The target is a bacterial DUF4258 domain-containing protein.

Target sequence: MRKYVLSSHAKTVITERSIKTEWLEQVFAKPDKLDADPDDPDLKHAFGRIAEHGNRVLRVVYNDSVRPIMIVTVYFDRGMRNKP

Starting minibinder sequence: SLLAFFALAFLSKEGLEKATKRYAEDIDSLPGYEAQEIVNDLFDGAEEAKKKNGKYFPSSADKYLDEVEKNGKVDKKELKKIFEDMLKNIKSQ

Co-folded model of the target and the binder:
Amino acid sequence: MRKYVLSSHAKTVITERSIKTEWLEQVFAKPDKLDADPDDPDLKHAFGRIAEHGNRVLRVVYNDSVRPIMIVTVYFDRGMRNKP
Amino acid sequence: SLLAFFALAFLSKEGLEKATKRYAEDIDSLPGYEAQEIVNDLFDGAEEAKKKNGKYFPSSADKYLDEVEKNGKVDKKELKKIFEDMLKNIKSQ
């Protein structure tokens, strides 16, 4: 798994949204879907379903142009929830 | 944090008005990924607000949220309009 750091925003929302580190690392390391950000070529969106949390889709937004990779935000994406 | 801010906003009409006004003013300047995050927080707030304060949520907000849930697309201009309509509803009470 590539090395990463959390932005200040990501640290805050991970706590507020009760996101487990294991969920973040699962999706970051082996996403079900990986998209480039439509506006910022430095950003990627990693998606993955979390079985122990109702199979909801976790989205990890990260900056792939820096090392270590910076995770910008993490949240459960309702727009992708119902997609196969 | 948007989630914490929305949670506090639903404690009072004044809090909701402040949050709604801030997003109506700021949404155009935010990156697309932040707009997506805001929509996600709005989904959570809408469910709780409908139980307590559903009169402030315009029907356009319900339609928009349903569309985002089905197709995953977020439009900042439409989102801005929804916050503006919410603000009008809040002020009319």

All structures here are computed, and the effect of each sequence change is inferred from a predicted interface rather than measured.

Trial 1 makes the replacement N40D in helix 3 of the binder. Asn40 lies against the target's Tyr75, Asp77 and Arg78 and hydrogen-bonds to the backbone of Phe76 and Arg78. The replacement is predicted to be deleterious, and the starting design remains the reference. The variant cannot be placed reliably on the target. Aspartate matches asparagine in size, but it probably fails to keep the backbone bonding because it has no amide donor, and it brings a negative charge near the target's Asp77.

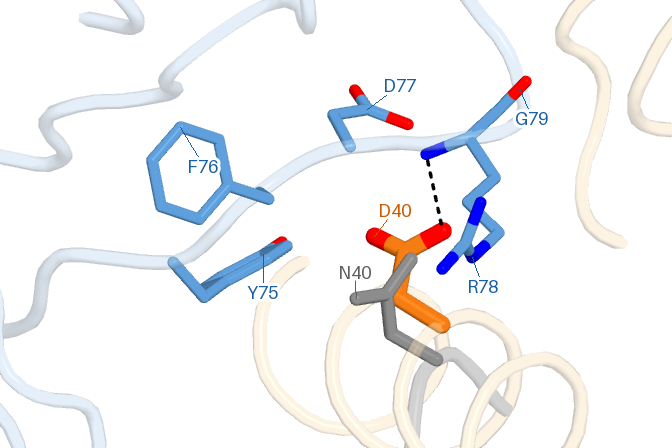
N40D is shown with target Tyr75, Phe76, Asp77 and Arg78, with the old side chain in gray, the new one in orange and target residues in blue. Throughout, dashed lines are the polar contacts of just the one model drawn; a bond that most other predictions lack is treated as absent in the text.

Trial 2 tests E37Y. The binder's Glu37 hydrogen-bonds to target His9 and Thr73, forms a salt bridge with Arg17, and rests against Arg17, Thr73 and Tyr75. The result is a predicted loss, and the reference stands. No dependable binding mode emerges. A bulky, neutral phenol is unlikely to satisfy a cluster of polar partners that suits a carboxylate.

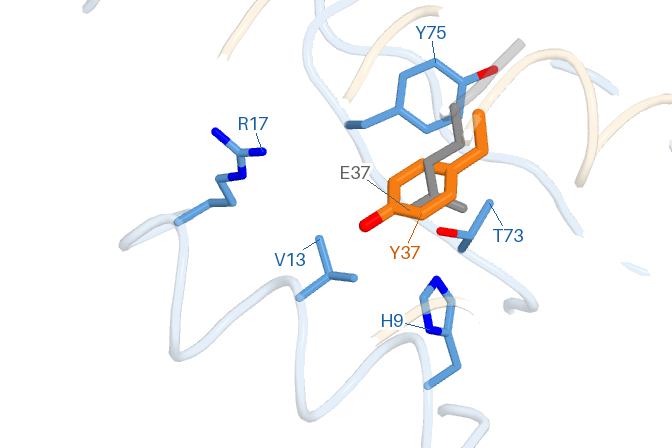
E37Y is shown among target His9, Val13, Arg17, Thr73 and Tyr75.

Trial 3 introduces D41N, one helical turn further along, where the binder's Asp41 also forms a salt bridge with target Arg17. The variant is inferior by the score and is set aside. Its position on the target is uncertain. Since the amide keeps the shape of aspartate while removing its charge, the charge appears to be what matters here.

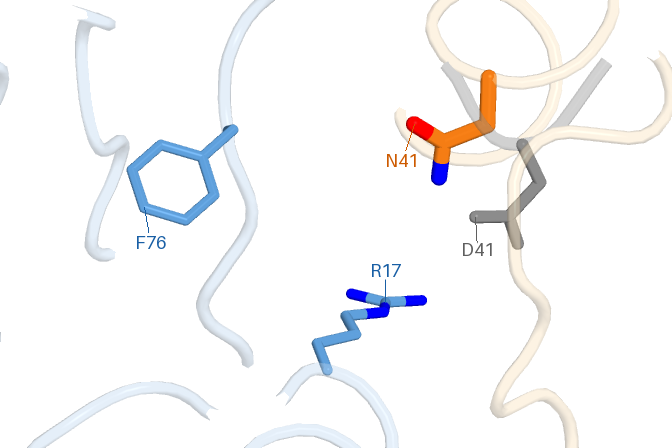
D41N is shown beside target Arg17 and Phe76.

Trial 4 makes E37D, shortening the binder side chain that reaches target His9, Arg17, Thr73 and Tyr75. This is predicted to diminish binding and is not retained. Again the model finds no convincing arrangement of the chains. Charge alone seems insufficient at this position: with one methylene fewer, the carboxylate may fall short of its partners.

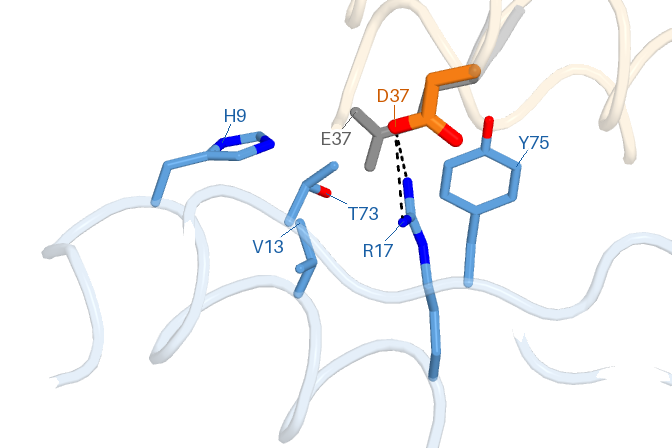
E37D is shown with target His9, Arg17, Thr73 and Tyr75.

Trial 5 combines G32S, E34Q and M86L. In binder helix 3, Gly32 only grazes target Asp39 and Glu34 has no persistent partner, nor does Met86 in helix 5. The combination is predicted to be beneficial and becomes the reference. Ser32 now hydrogen-bonds to Asp39, and the binder's Leu3 gains contact with target His9, while Gln34 and Leu86 stay out of contact. A small hydroxyl donor suits an acidic loop and offers a plausible explanation, although its contribution cannot be separated from those of the other replacements.

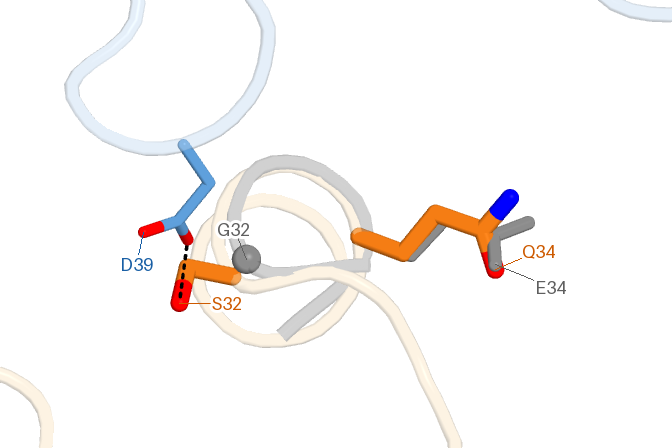
G32S and E34Q are shown with target Asp39.

Trial 6 pairs Y33Q with F43D, both in helix 3. The binder's Tyr33 covers Leu43, Val61 and Val72 on the target's strands, and its Phe43 lies against target Arg78. A large predicted loss follows, so neither is kept. The variant has no well-defined placement. Glutamine is a poor cover for a hydrophobic patch, and aspartate offers arginine a charge but little surface to lie on. Either change could be responsible.

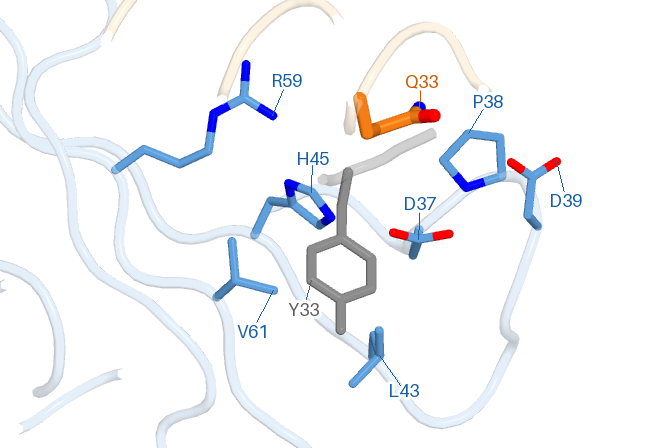
Y33Q is shown near target Leu43, His45, Arg59, Val61 and the loop from Asp37 to Asp39.

Trial 7 tests Q36I in helix 3, where the binder's Gln36 hydrogen-bonds to target Arg59. The replacement is predicted to be neutral, and the reference is unchanged. Ile36 trades that bond for nonpolar contact with target Tyr75. Elsewhere, binder Ser1 bonds to target Glu16, while binder Leu3 and Asn40 lose their packing against His9 and Arg78, respectively. These exchanges may roughly cancel, and the bond from Gln36 appears dispensable.

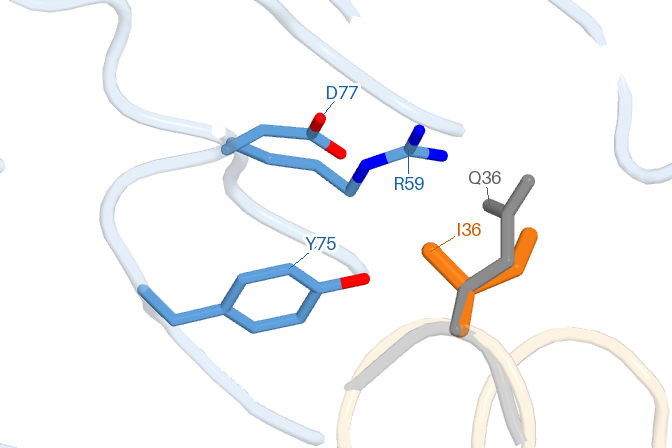
Q36I is shown with target Arg59, Tyr75 and Asp77.

Trial 8 installs tryptophans through D41W, E47W and E69W. The binder's Asp41 and Glu47 form salt bridges with target Arg17 and Arg78, respectively, and Glu69 in helix 4 skirts Arg78, Gly79, Arg81 and Asn82. The set is predicted to be very harmful and is discarded. No trustworthy complex is obtained. Tryptophan can stack on arginine, but here the added bulk and the loss of negative charge probably outweigh any such benefit. The blame cannot be apportioned, though Asp41 has already proved sensitive on its own.

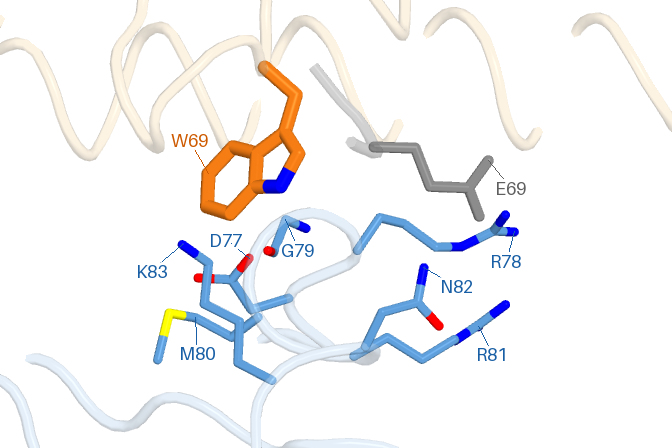
E69W is shown near target residues Asp77 to Lys83, with the variant laid onto the earlier design's pose.

Trial 9 brings together L3E, L8T and E37A. In binder helix 1, Leu3 touches target His9 and Leu8 has no regular contact, while Glu37 holds its polar network around His9, Arg17 and Thr73. The variant is far inferior by the score and goes no further. Its docking is unresolved. Alanine cannot make any of the polar bonds of Glu37, which is a likely cause, but replacing the leucines with polar residues could also disturb helix 1.

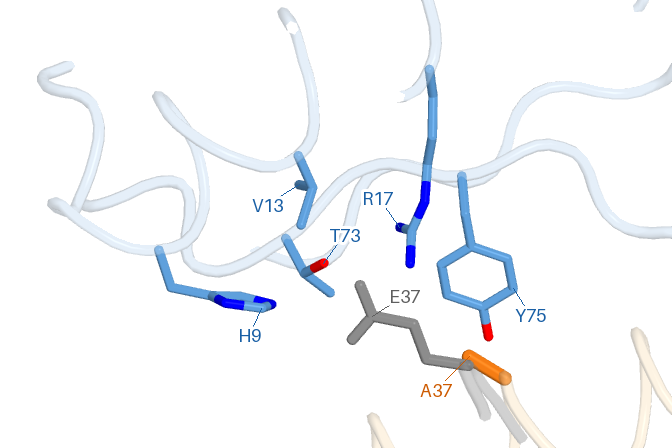
E37A is shown with target His9, Val13, Arg17, Thr73 and Tyr75.

Trial 10 applies Y33F, E37R and F43W. The binder's Tyr33 sits on the target's Leu43, Val61 and Val72, Glu37 pairs with target Arg17, and Phe43 meets target Arg78. Together they are predicted to diminish binding sharply, and the reference holds. The model again settles on no reliable arrangement. Placing a positive charge opposite Arg17 is the most obvious liability, so the trial says little about the two conservative aromatic exchanges.

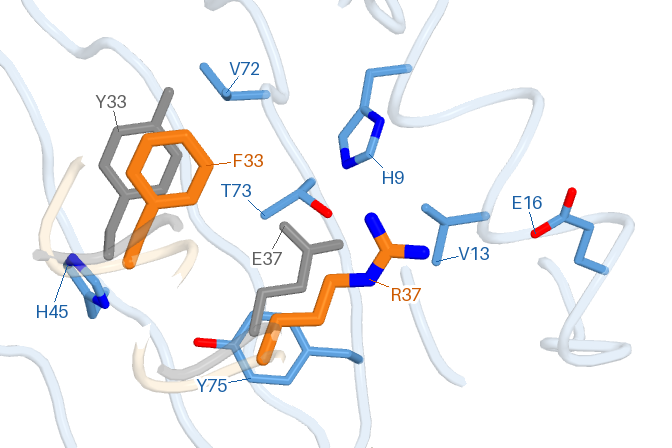
Y33F and E37R are shown with target His9, Val13, Glu16, His45, Val72, Thr73 and Tyr75.

Trial 11 consists of S1V, F43M and E47Q. The binder's terminal Ser1 is in marginal contact with target His9, while Phe43 lies against target Arg78 and Glu47 forms a salt bridge with it. The set is predicted to be harmless but offers no gain, and it is not adopted. Val1 remains peripheral, Met43 preserves the packing on Arg78, Gln47 only brushes that arginine, and binder Leu3 leaves His9. A flexible nonpolar chain can apparently stand in for the ring at 43. The bridge from 47 may be expendable because binder Asp44 offers another carboxylate nearby.

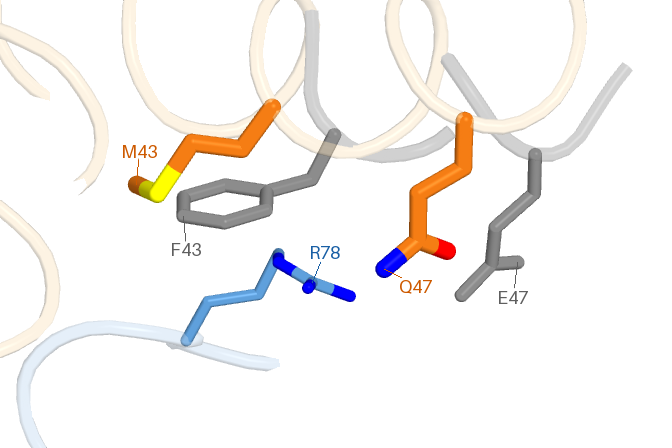
F43M and E47Q are shown beside target Arg78.

Trial 12 makes K50A in helix 3 and D66K in helix 4. Neither Lys50 nor Asp66 of the binder touches the target consistently. The pair is predicted to be helpful and forms the new reference. Ala50 remains out of contact and Lys66 just reaches target Gly79, but the binder shifts on the target. Binder Asp62 gains a salt bridge with target Arg78, Asp44 packs against that same arginine, and Glu37 packs against target His9 as Leu3 loses contact with it. The benefit is probably indirect, arising from a placement that surrounds Arg78 more fully, and cannot be assigned to either replacement alone.

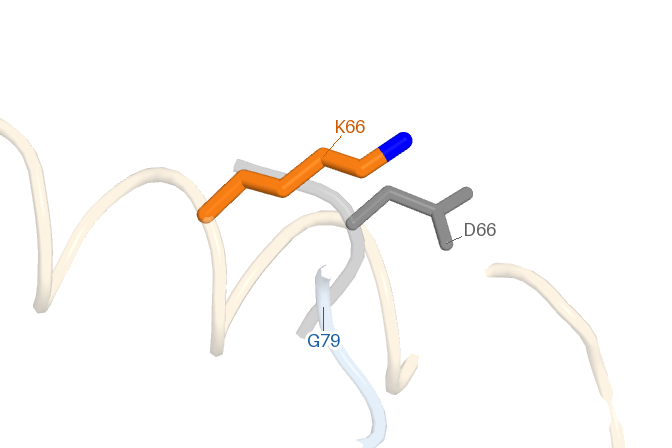
D66K is shown near target Gly79, with the old binder laid onto the new pose.

Trial 13 tests D41T at the binder aspartate that forms a salt bridge with target Arg17. The replacement is predicted to be deleterious, so Asp41 stays. Thr41 still reaches Arg17, but through a neutral hydrogen bond. Together with the asparagine result, this suggests that polarity does not substitute for a negative charge at this site.

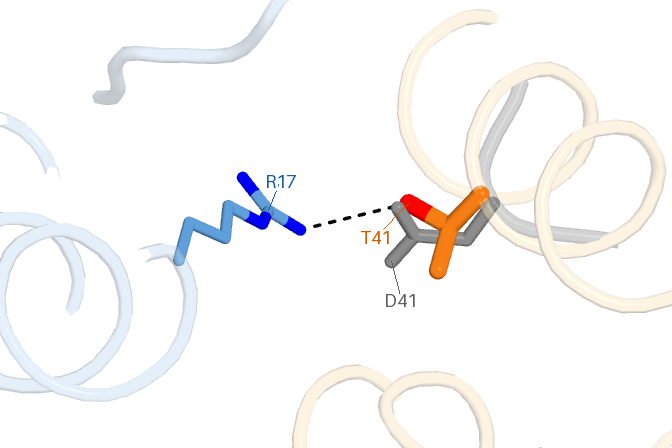
D41T is shown beside target Arg17.

Trial 14 combines T20I, Q36I and K91E. The binder's Gln36 hydrogen-bonds to target Arg59, whereas Thr20 in helix 2 and Lys91 in helix 5 have no lasting contacts across the interface. The variant is superior by the score and takes over as the reference. Ile36 only grazes target Tyr75, Ile20 and Glu91 find no partners, and binder Asp44 loses its packing on target Arg78. These contacts do not explain the gain. Because Q36I alone was neutral in an earlier background, the distant replacements may contribute, perhaps through the binder's fold or overall charge.

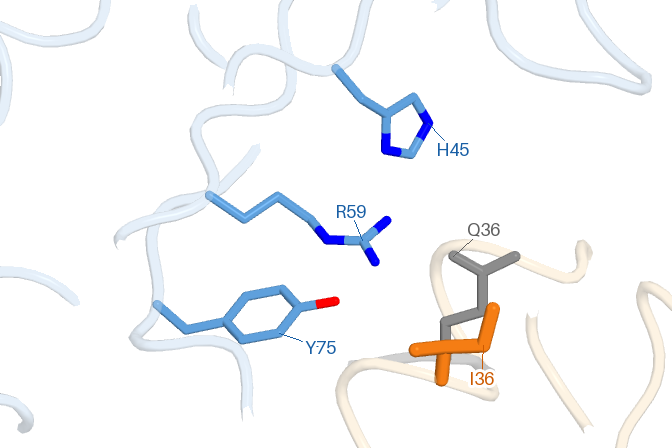
Q36I is shown with target His45, Arg59 and Tyr75.

Trial 15 makes F83L in binder helix 5, where Phe83 has no steady contact with the target. The result is a predicted gain, and the replacement is carried into the reference. Leu83 is also away from the interface, yet binder Leu2 now lies against target Glu16 and Arg17, and binder Tyr33 gains packing on target Val61. A smaller hydrophobic side chain may let the binder's helices settle differently and present these residues better.

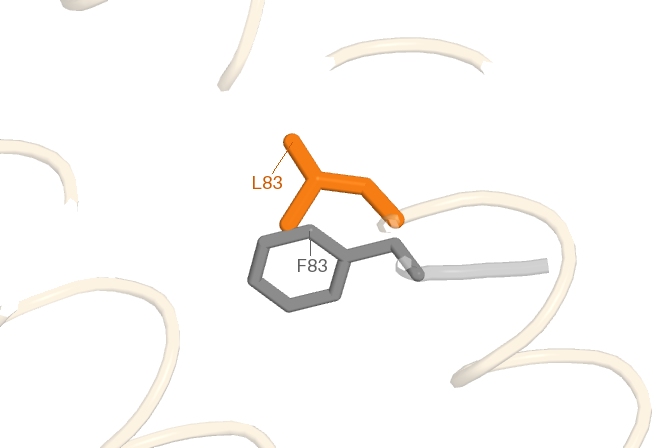
F83L is shown with no target residue close enough to be drawn.

Trial 16 joins L2E with E37Y. Binder Leu2 rests on target Glu16 and Arg17, and Glu37 bonds to target His9, Arg17 and Thr73. The pair is predicted to be strongly deleterious and is dropped. Glu2 merely brushes His9, while Tyr37 packs against His9, Val13 and Tyr75 without the glutamate's polar bonds. Binder Asp62 gains packing on target Arg78, but binder Phe57 loses it, and binder Asn40 and Glu69 lose their bonds to the backbone of target Phe76 and Gly79, respectively. As E37Y was also harmful alone, packing by the ring seems a poor exchange for the carboxylate's network, and L2E may add to the cost.

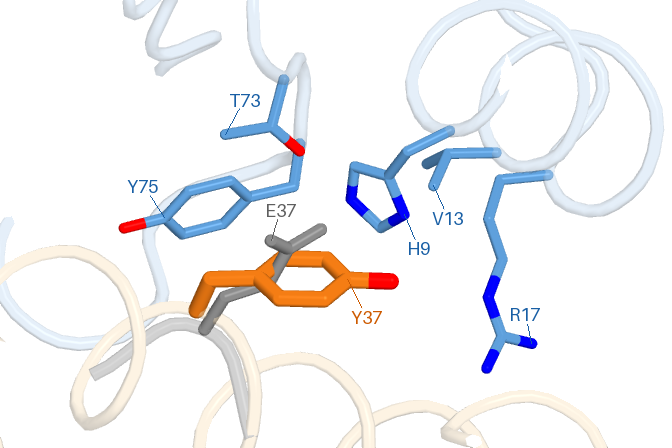
E37Y is shown among target His9, Val13, Arg17, Thr73 and Tyr75.

Trial 17 introduces E37S, E47Q and D62E. Binder Glu37 engages target His9, Arg17 and Thr73, Glu47 now forms salt bridges with target Arg78 and Arg81, and Asp62 in helix 4 pairs with Arg78. The outcome is a large predicted loss, leaving the reference in place. The variant's binding mode is indeterminate. Serine has neither the reach nor the charge of Glu37 and is the leading suspect, since E47Q was tolerated in an earlier combination. Changes around Arg78 may nevertheless contribute.

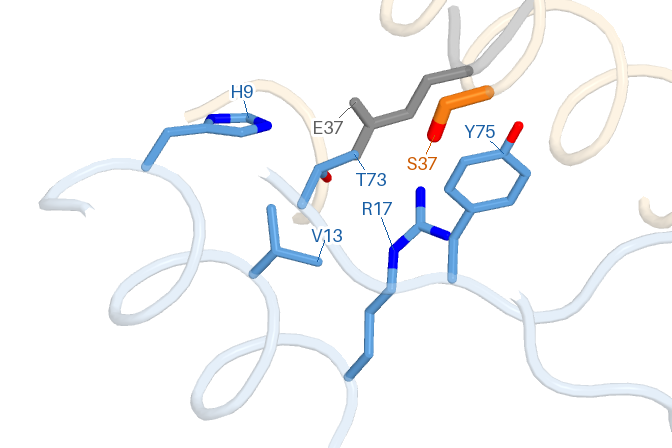
E37S is shown with target His9, Arg17, Thr73 and Tyr75.

The best design overall is the reference from trial 15, which carries T20I, G32S, E34Q, Q36I, K50A, D66K, F83L, M86L and K91E. It is far superior to the starting design by the score, and its interface is predicted with confidence.

Final sequence: SLLAFFALAFLSKEGLEKAIKRYAEDIDSLPSYQAIEIVNDLFDGAEEAAKKNGKYFPSSADKYLKEVEKNGKVDKKELKKILEDLLKNIESQ

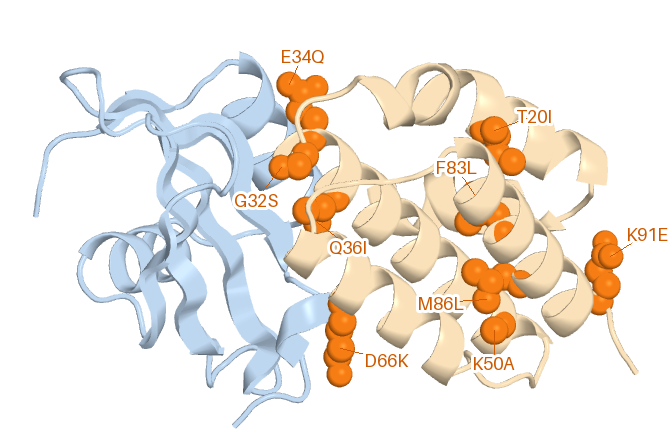
The final complex is shown with the target in pale blue, the binder in pale orange and the side chains that differ from the start as orange spheres.

The predictions favor a binder whose helix 3 presents precisely placed polar groups. Glutamate at 37 has the length and charge to join target His9, Arg17 and Thr73, and every variant lacking it fares worse. Aspartate at 41 supplies a further charge for Arg17, and asparagine at 40 bonds to the backbone of target Phe76 and Arg78. Nonpolar contacts flank this center, with binder Tyr33 on target Leu43, Val61 and Val72, and binder Leu2 against target Glu16 and Arg17. Binder Ser32 adds a hydrogen bond to target Asp39.

In the favored model, target Arg78 is enclosed by acidic binder residues Asp44, Glu47 and Asp62 and by nonpolar Phe43, Phe57 and Leu65. Binder Glu69 links target Arg59 and the Gly79 backbone, although it lies close to the like charge of target Asp77. Binder positions 36, 43 and 47 show some latitude, and replacements away from the interface can help, apparently by adjusting how the binder sits. The predictions argue against shortening or neutralizing Glu37, neutralizing Asp41 or making position 40 acidic. Less certainly, they also disfavor polar replacements at the nonpolar contacts and bulky aromatics in place of the acids facing the target's arginines.